# Side-chain swaps in an antibody Fv against a MarR family regulator

The target was a MarR family transcriptional regulator from unclassified Candidatus Bathyarchaeota.

Target sequence: MHVIMTYGKDSFDRKLPEDFSLLCMLSNLGVTSRETALSSEEIAERIHLQTDSIARLITKLIDKGLVASIEVENIEKFYVTLDGVRRVLTLYS

Starting Fv, heavy chain (HC) and light chain (LC): VH: EVQLVESGGVVVQPGGSLRLSCAASGFTFSKSGMSWVRQAPGKGLEWVSLIRARFGFTYYADSVKGRFTISRDNSKNSLYLQMSSLRAEDTALYYCASDYYDDESPYKDLLQVWGKGTTVTVSS VL: DIQMTQSPSSLSASVGDRVTITCQASQVIYIELNWYQQKPGKAPKLLIYDASKLQTGVPSRFSGSGSGTDFTFTISSLQPEDIATYYCQQYLSDVWTFGPGTKVDIK

The predicted pose of the binder on its target:
Amino acid sequence: MHVIMTYGKDSFDRKLPEDFSLLCMLSNLGVTSRETALSSEEIAERIHLQTDSIARLITKLIDKGLVASIEVENIEKFYVTLDGVRRVLTLYS
Amino acid sequence: EVQLVESGGVVVQPGGSLRLSCAASGFTFSKSGMSWVRQAPGKGLEWVSLIRARFGFTYYADSVKGRFTISRDNSKNSLYLQMSSLRAEDTALYYCASDYYDDESPYKDLLQVWGKGTTVTVSS
Amino acid sequence: DIQMTQSPSSLSASVGDRVTITCQASQVIYIELNWYQQKPGKAPKLLIYDASKLQTGVPSRFSGSGSGTDFTFTISSLQPEDIATYYCQQYLSDVWTFGPGTKVDIK
Repeated sequence: MHVIMTYGKDSFDRKLPEDFSLLCMLSNLGVTSRETALSSEEIAERIHLQTDSIARLITKLIDKGLVASIEVENIEKFYVTLDGVRRVLTLYS
Repeated sequence: EVQLVESGGVVVQPGGSLRLSCAASGFTFSKSGMSWVRQAPGKGLEWVSLIRARFGFTYYADSVKGRFTISRDNSKNSLYLQMSSLRAEDTALYYCASDYYDDESPYKDLLQVWGKGTTVTVSS
Repeated sequence: DIQMTQSPSSLSASVGDRVTITCQASQVIYIELNWYQQKPGKAPKLLIYDASKLQTGVPSRFSGSGSGTDFTFTISSLQPEDIATYYCQQYLSDVWTFGPGTKVDIK
């Protein structure tokens, strides 16, 4: 379906790419600092996605600089970066 | 110094196979995503394949999918491209490229370091 | 796959001229777009990433703008060393694509 051709509004339809959807969900949950970072398992549980899917999407977001990882007590945790927060705001505007 | 050196380009017959290598030095190879990009004589750039640092996810252009396999050996700081079922249109200069900038850079969907390329000629 | 087009395919301009190159994506790619310069006989060099961010060490006469499907690359004052082919490249999808390139020459 070519939705863009029928609307004068932005080209952003309701179906974001999966990695951007995850980015928005993490930002909305406040996962935006080292102190609020979540592990892959915690993310999967909060948003009801499989851990394998989280790994793929997080990898894309990390490689775009929109999510960062840290290690807390030998557990890798993730949070949305400042650039990630800016990107989420751009997606809503 | 940060460097990528491609090798293995030769003249090969259609239907043949060939493996390209890329030796990396001067940076943390295991943390960097790696790509192959090719350029046919007198033509533009064509991205061929990517292998990401995390989990080694691989991706291919449709034109090479099923015929080419990208791989890496982090212990040897080496990237490979195994090519099979070669066609005349695979004739190109093949570049190795990396997303590396420095150890602290968060941006990885960039091709920041490039080799000089190795030439593959598929000729009957 | 996301197709990328560029306009013009080639241009000639005088030293000091403002040069503008456009790039269009076949679908929305947000700001997931890079610009590369390739001088004759050399490997490509990254100039602009995320549509508008200048890579370290790149002269400020180079700039990029746009989002969605329409992107612009500008050289504010063309210099002799800017003779090159310029490529846009999208990285929104798992299959990356380059535009066909724009060749820039000096008159």

Numbering runs sequentially along each chain, without an antibody scheme. Binder residues carry HC or LC, and unprefixed residues are the target's.

The site centred on a helix bearing A55, R56, T59, K60, I62, D63 and K64. In the starting model, CDR-H2 lay along this helix and reached E76 on a strand, while CDR-H3 met D63 and G65. The LC loops contacted P17, F20, K60, R87 and L91. However plausible, all structures and binding effects here were computed, not measured.

## Design 1: HC P106F/LC Y30R

HC P106F/LC Y30R ranked far lower than the starting Fv, which remained the current lead. LC Y30 in CDR-L1 had rested against nonpolar P17, F20 and L91, whereas HC P106 only grazed D63 and G65. Arginine probably suited that nonpolar patch badly, but the variant could not be placed reliably enough to read its contacts.

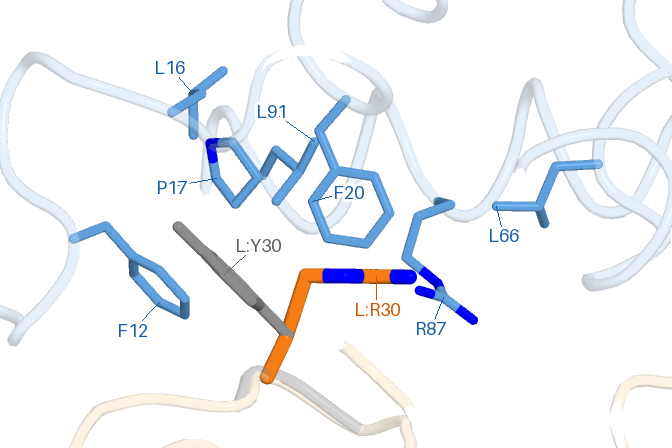
LC Y30R laid onto the earlier pose, with the old side chain gray, the new one orange and target residues, including P17, F20 and L91, blue. Only one of the repeated predictions is pictured each time, with dashes for its possible hydrogen bonds; the description keeps to bonds found in a majority of the models.

## Design 2: HC Y107P/LC L92V

HC Y107P/LC L92V ranked higher and became the current lead. HC Y107 had leaned on G65, and LC L92 on P17 and F20, while their smaller replacements only brushed the target. LC E32, however, gained a salt bridge with K64. Trimming bulk may have let this pair form, though neither swap was tested alone.

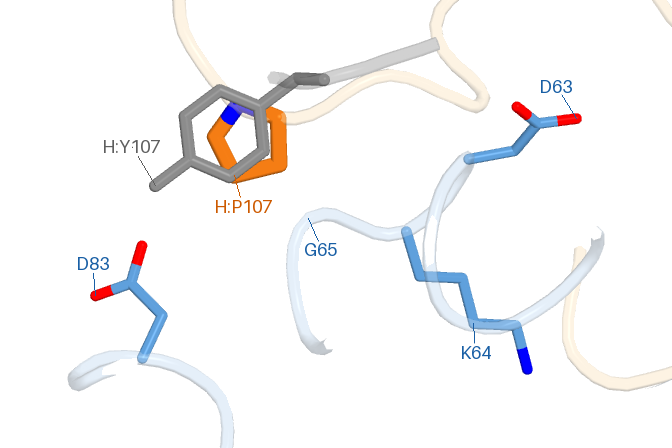
HC Y107P beside D63, K64 and G65.

## Design 3: HC Y59R/LC Y30F

The pair HC Y59R/LC Y30F gave a poorer predicted binder. HC Y59 had lightly touched R56, so arginine there brought two positive charges together. LC F30 kept P17, F20 and L91, trading L16 for Y7. Repulsion was a likely cost, although losing the LC Y30 hydroxyl may also have mattered.

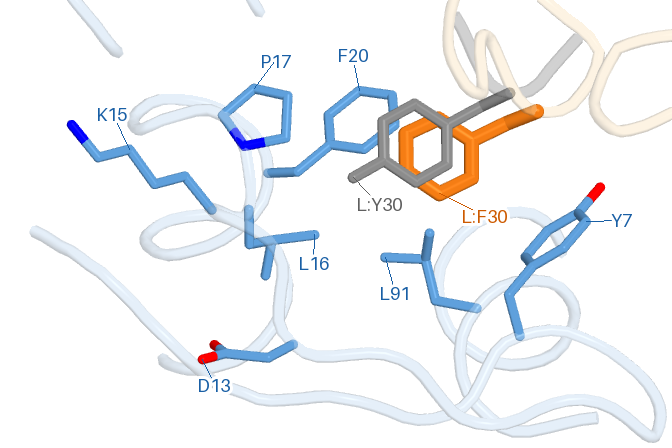
LC Y30F among Y7, L16, P17, F20 and L91.

## Design 4: HC F55R

On its own, HC F55R ranked lower. The CDR-H2 phenyl ring had sat against A55, whereas arginine merely skimmed A55 and T59. Gains elsewhere, including a hydrogen bond from HC R54 to T59, did not compensate. A long cation may have been unwelcome beside a helix already carrying R56 and K60.

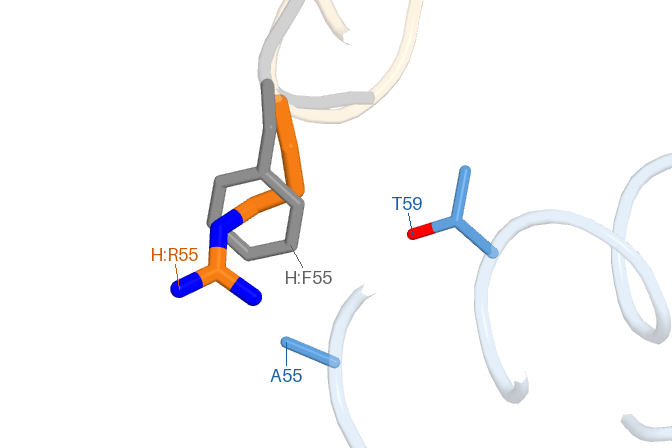
HC F55R near A55 and T59.

## Design 5: HC F57I/LC V92F

With HC F57I/LC V92F, the Fv was a far poorer predicted binder. HC I57 kept R56 and T59 but lost A55. LC F92 reached P17 and F20 and made a backbone hydrogen bond to K64, yet LC Y30 lost P17 and F20, suggesting that the two rings competed for one surface. The backbone hydrogen bond between HC K108 and D63 also disappeared.

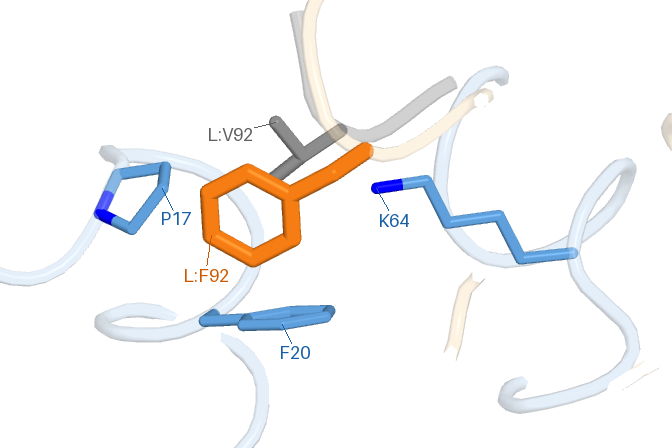
LC V92F with P17, F20 and K64.

## Design 6: LC Y30D/D50E

LC Y30D/D50E ranked below the current lead. LC D30 formed a salt bridge with R87 but retained only F20 of the tyrosine's nonpolar partners. In CDR-L2, LC E50 lost the bridge that LC D50 had made to R87. The design thus appeared to give up nonpolar contact merely to relocate an ion pair.

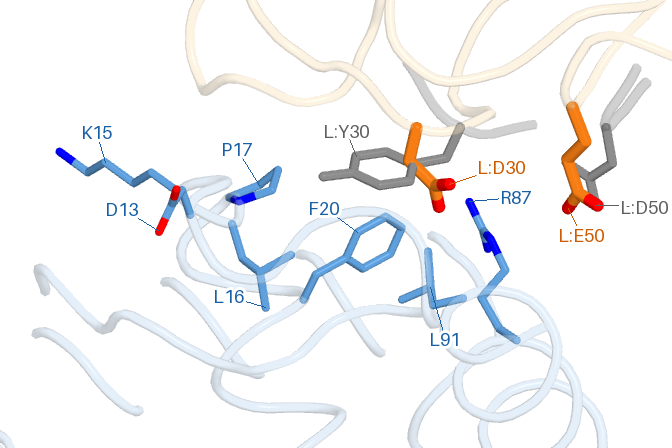
LC Y30D/D50E with L16, P17, F20, R87 and L91.

## Design 7: HC F57L/LC I31L

Two swaps to leucine, HC F57L/LC I31L, produced a poorer predicted binder. Like isoleucine before it, HC L57 failed to reach A55, which suggested that a flat ring spanned the helix better. LC L31 still lay against R87, but neighbouring LC E32 lost its packing and salt bridge with K64. Either swap could have been responsible.

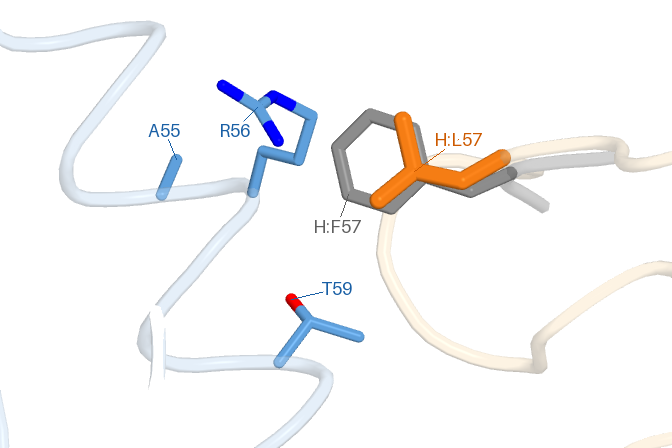
HC F57L alongside A55, R56 and T59.

## Design 8: HC K108Q

The single swap HC K108Q ranked lower. Glutamine preserved the backbone hydrogen bond from CDR-H3 to D63 and added packing there, so the contacts did not explain the drop. Removing a positive charge near acidic D63 was one possible cost.

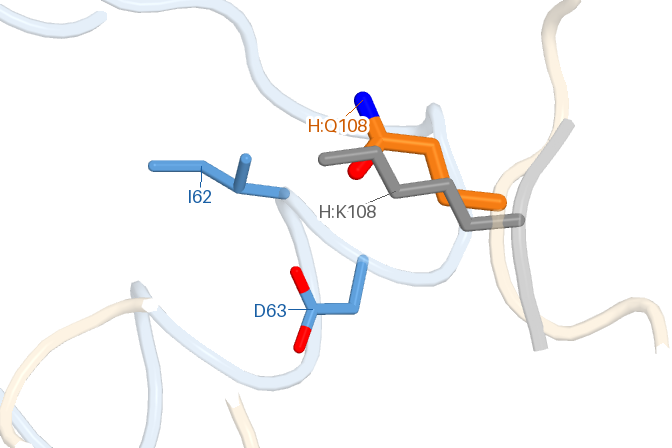
HC K108Q next to I62 and D63.

## Design 9: HC F57Y/LC Y30R

HC F57Y/LC Y30R was a far poorer predicted binder. The swaps altered both the ring on A55, R56 and T59 and the ring on the patch around F20, and no dependable model of the complex emerged. Sharing LC Y30R with design 1 cast suspicion on the arginine without isolating it.

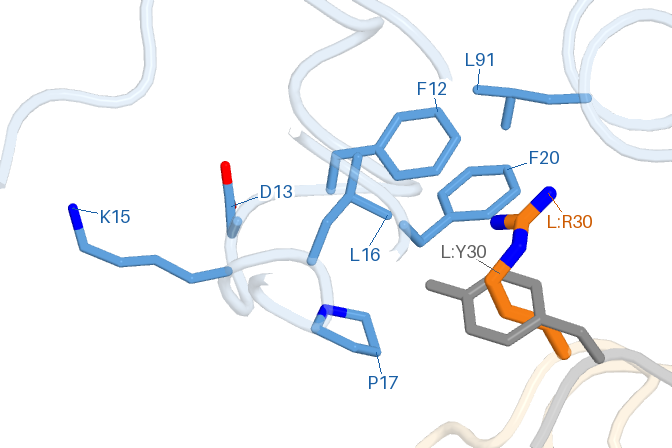
LC Y30R with L16, P17, F20 and L91.

## Design 10: LC Y30N/D50E

Combining LC Y30N/D50E lowered the ranking. This time LC E50 kept the salt bridge to R87, while LC N30 made only glancing contact with F20 and R87. With the ion pair intact, loss of the tyrosine's broad nonpolar contact seemed the likelier cause.

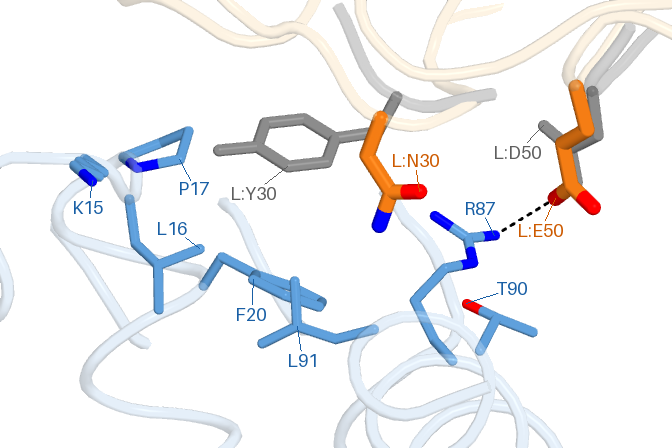
LC Y30N/D50E near P17, F20, R87 and L91.

## Design 11: HC P106A/D109A

HC P106A/D109A was a better predicted binder and replaced design 2 as the current lead. HC D109 had hydrogen-bonded to D63, backbone to backbone, while holding its carboxylate near that of D63. Alanine kept the bond without the charge, and LC V92 gained a backbone hydrogen bond to K60. HC position 106 had no stable contact before or after, so relief of repulsion was the more plausible explanation.

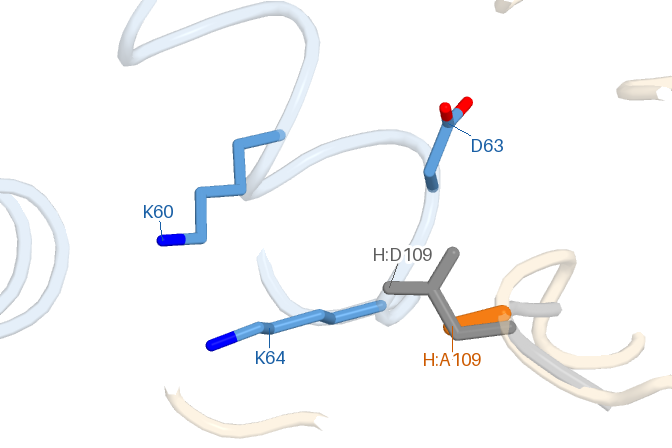
HC D109A beside K60, D63 and K64.

## Design 12: HC R54Y/K108Y

Two swaps to tyrosine, HC R54Y/K108Y, ranked far lower. HC Y54 made hydrogen bonds to T59 and S69 but could not replace the arginine's salt bridge to E76. HC Y108 spread from D63 onto K64 and G65. The Fv shifted, losing the backbone bond between HC A109 and D63 and bringing the charge of HC R52 near K60. The new contacts apparently could not repay that disruption.

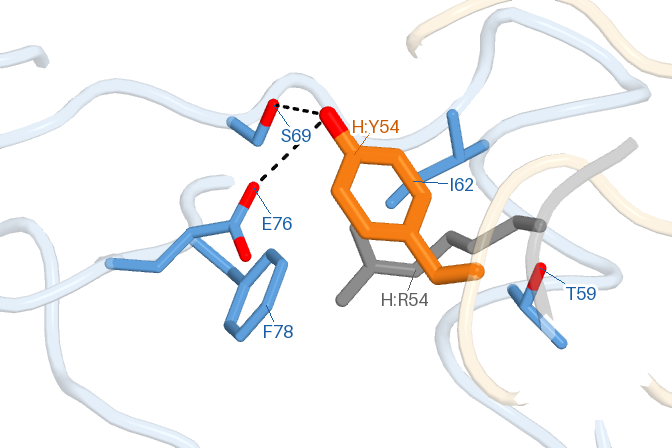
HC R54Y among T59, I62, S69, E76 and F78.

## Design 13: LC E32D

LC E32D ranked higher and was carried forward as the current lead. Aspartate, shorter by one methylene, kept the salt bridges to K64 and R87 while giving up packing against F20 and K64. LC V92 added a backbone hydrogen bond to K64, so the shorter acid may have let CDR-L3 settle better against the helix.

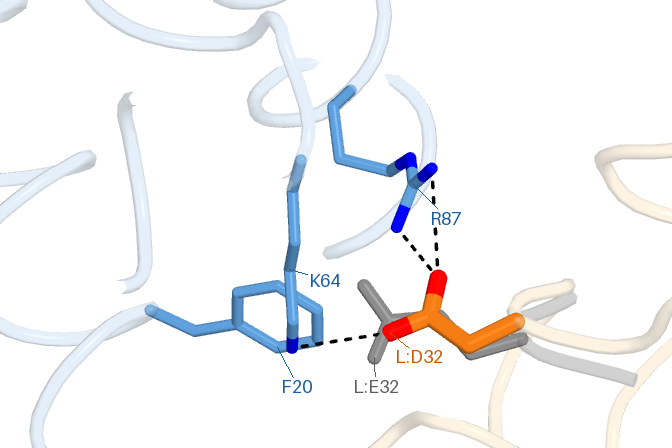
LC E32D with F20, K64 and R87.

## Design 14: HC F55G/K108R

HC F55G/K108R left the ranking essentially unchanged and was not kept. Glycine gave up the ring's contact with A55, while arginine stayed against D63 and restored a backbone hydrogen bond to it. A loss and a gain may have cancelled, or both may have mattered little.

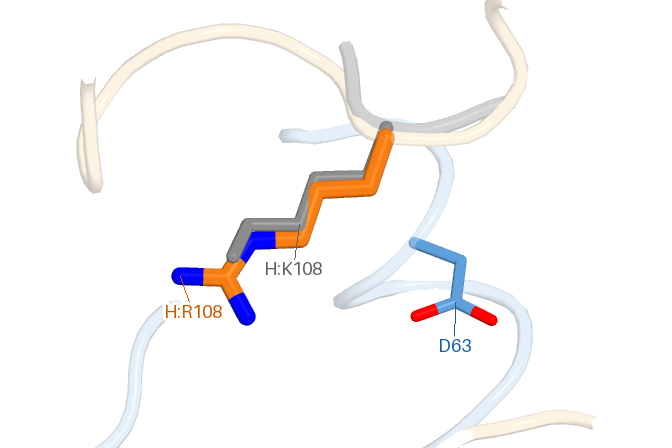
HC K108R next to D63.

## Design 15: LC K53R

LC K53R ranked about level with the current lead, which stayed in place. The CDR-L2 lysine had scarcely reached D83. Arginine formed a salt bridge with it but also approached positively charged R86, which perhaps offset the attraction.

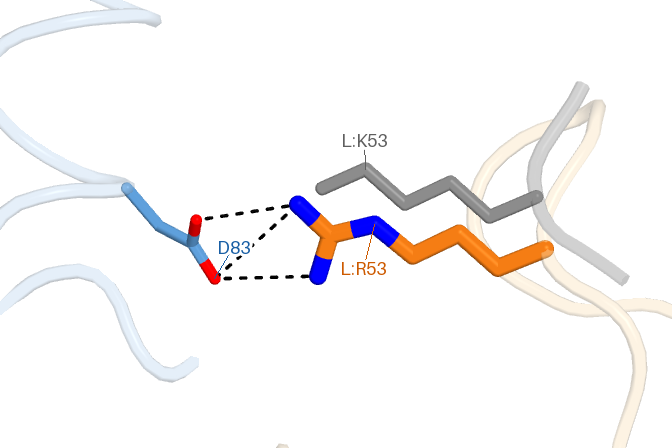
LC K53R near D83.

## Design 16: HC F57E/Y59Q

The CDR-H2 swaps HC F57E/Y59Q yielded a poorer predicted binder. Glutamate gave up the ring's packing and only grazed R56 and K60, bridging to neither, while HC Q59 made no lasting contact. HC R52, LC V92 and LC D94 also lost contacts with K60. An acid near basic residues was apparently no substitute for a fitted ring.

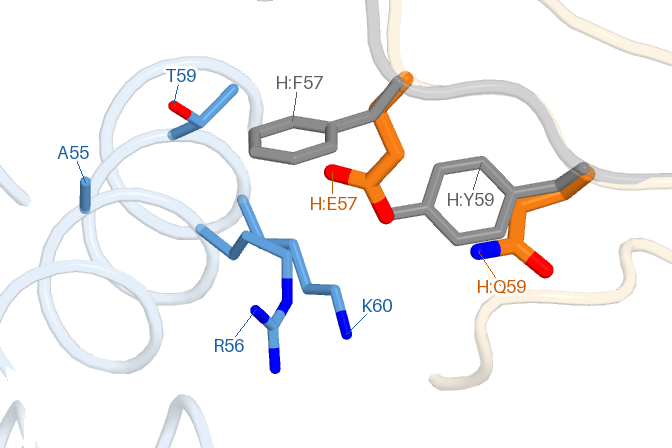
HC F57E/Y59Q with A55, R56, T59 and K60.

## Design 17: HC A106P/L110V

HC A106P/L110V ranked higher and became the current lead. Neither position held a stable target contact before or after, but HC P107 now packed against D63 and HC A109 against K64. The effect was probably indirect, through the shape of CDR-H3. The return of the original proline also fitted the idea that HC D109A had driven the gain in design 11.

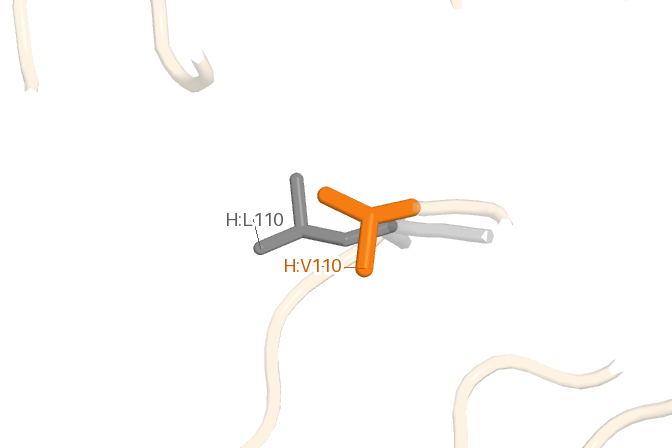
HC L110V, with no target residue close enough to be drawn.

## Design 18: HC K108L

HC K108L made the Fv a poorer predicted binder. Lysine and leucine both touched D63 only lightly, but neighbouring HC P107 lost its packing there. As with glutamine, removing the positive charge may have weakened the loop's attraction to D63.

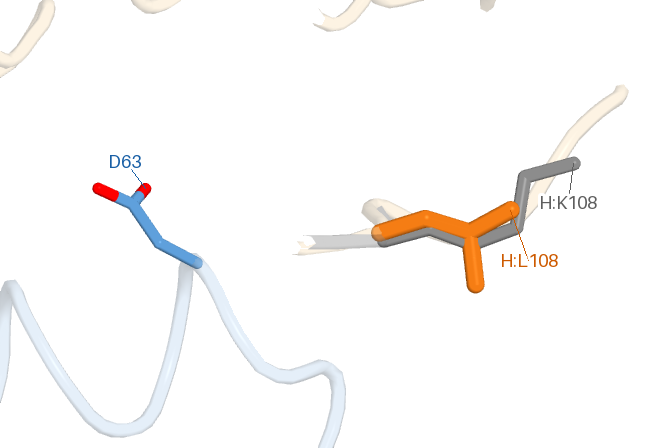
HC K108L beside D63.

## The final design: HC Y107P/D109A/L110V and LC E32D/L92V

Design 17 was the best overall. It ranked far higher than the starting Fv, and its interface was predicted with confidence.

Final sequence: VH: EVQLVESGGVVVQPGGSLRLSCAASGFTFSKSGMSWVRQAPGKGLEWVSLIRARFGFTYYADSVKGRFTISRDNSKNSLYLQMSSLRAEDTALYYCASDYYDDESPPKAVLQVWGKGTTVTVSS VL: DIQMTQSPSSLSASVGDRVTITCQASQVIYIDLNWYQQKPGKAPKLLIYDASKLQTGVPSRFSGSGSGTDFTFTISSLQPEDIATYYCQQYVSDVWTFGPGTKVDIK

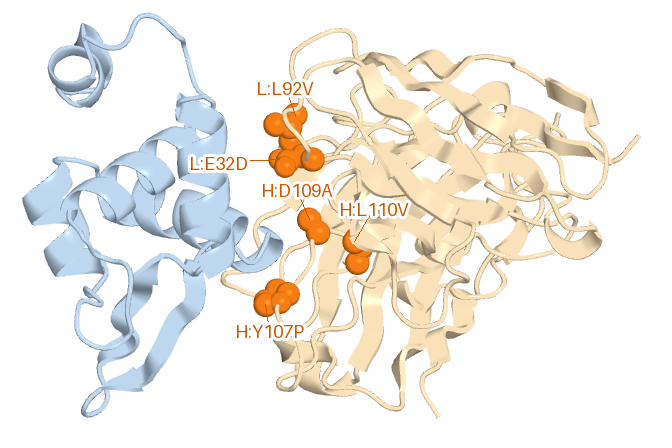
The whole final complex, with the target pale blue, the binder pale orange and side chains that differ from the start as orange spheres.

## What this target wanted from a binder

The predictions favored aromatic rings at two places: LC Y30 on L16, P17, F20 and L91, and HC F57 across A55, R56 and T59. Every design that replaced either ranked lower, although each also carried a second swap.

They also favored matched charges. HC R52 paired with D63, HC R54 with E76 and LC D94 with K60, and aspartate outranked glutamate at LC position 32, between K64 and R87. Around D63 and K64, compact residues appeared to fit best, with HC P107 supplying packing and HC A109 and LC V92 supplying backbone hydrogen bonds. HC position 108 seemed to prefer a positive charge despite its light contact.

The modelled results argued against charged or small polar residues at LC position 30, a bulky ring at LC position 92, added arginines near R56 and an acid at HC position 109. Extra contacts alone did not ensure a higher ranking, and the favored designs mostly trimmed side chains while preserving the two rings and the salt bridges.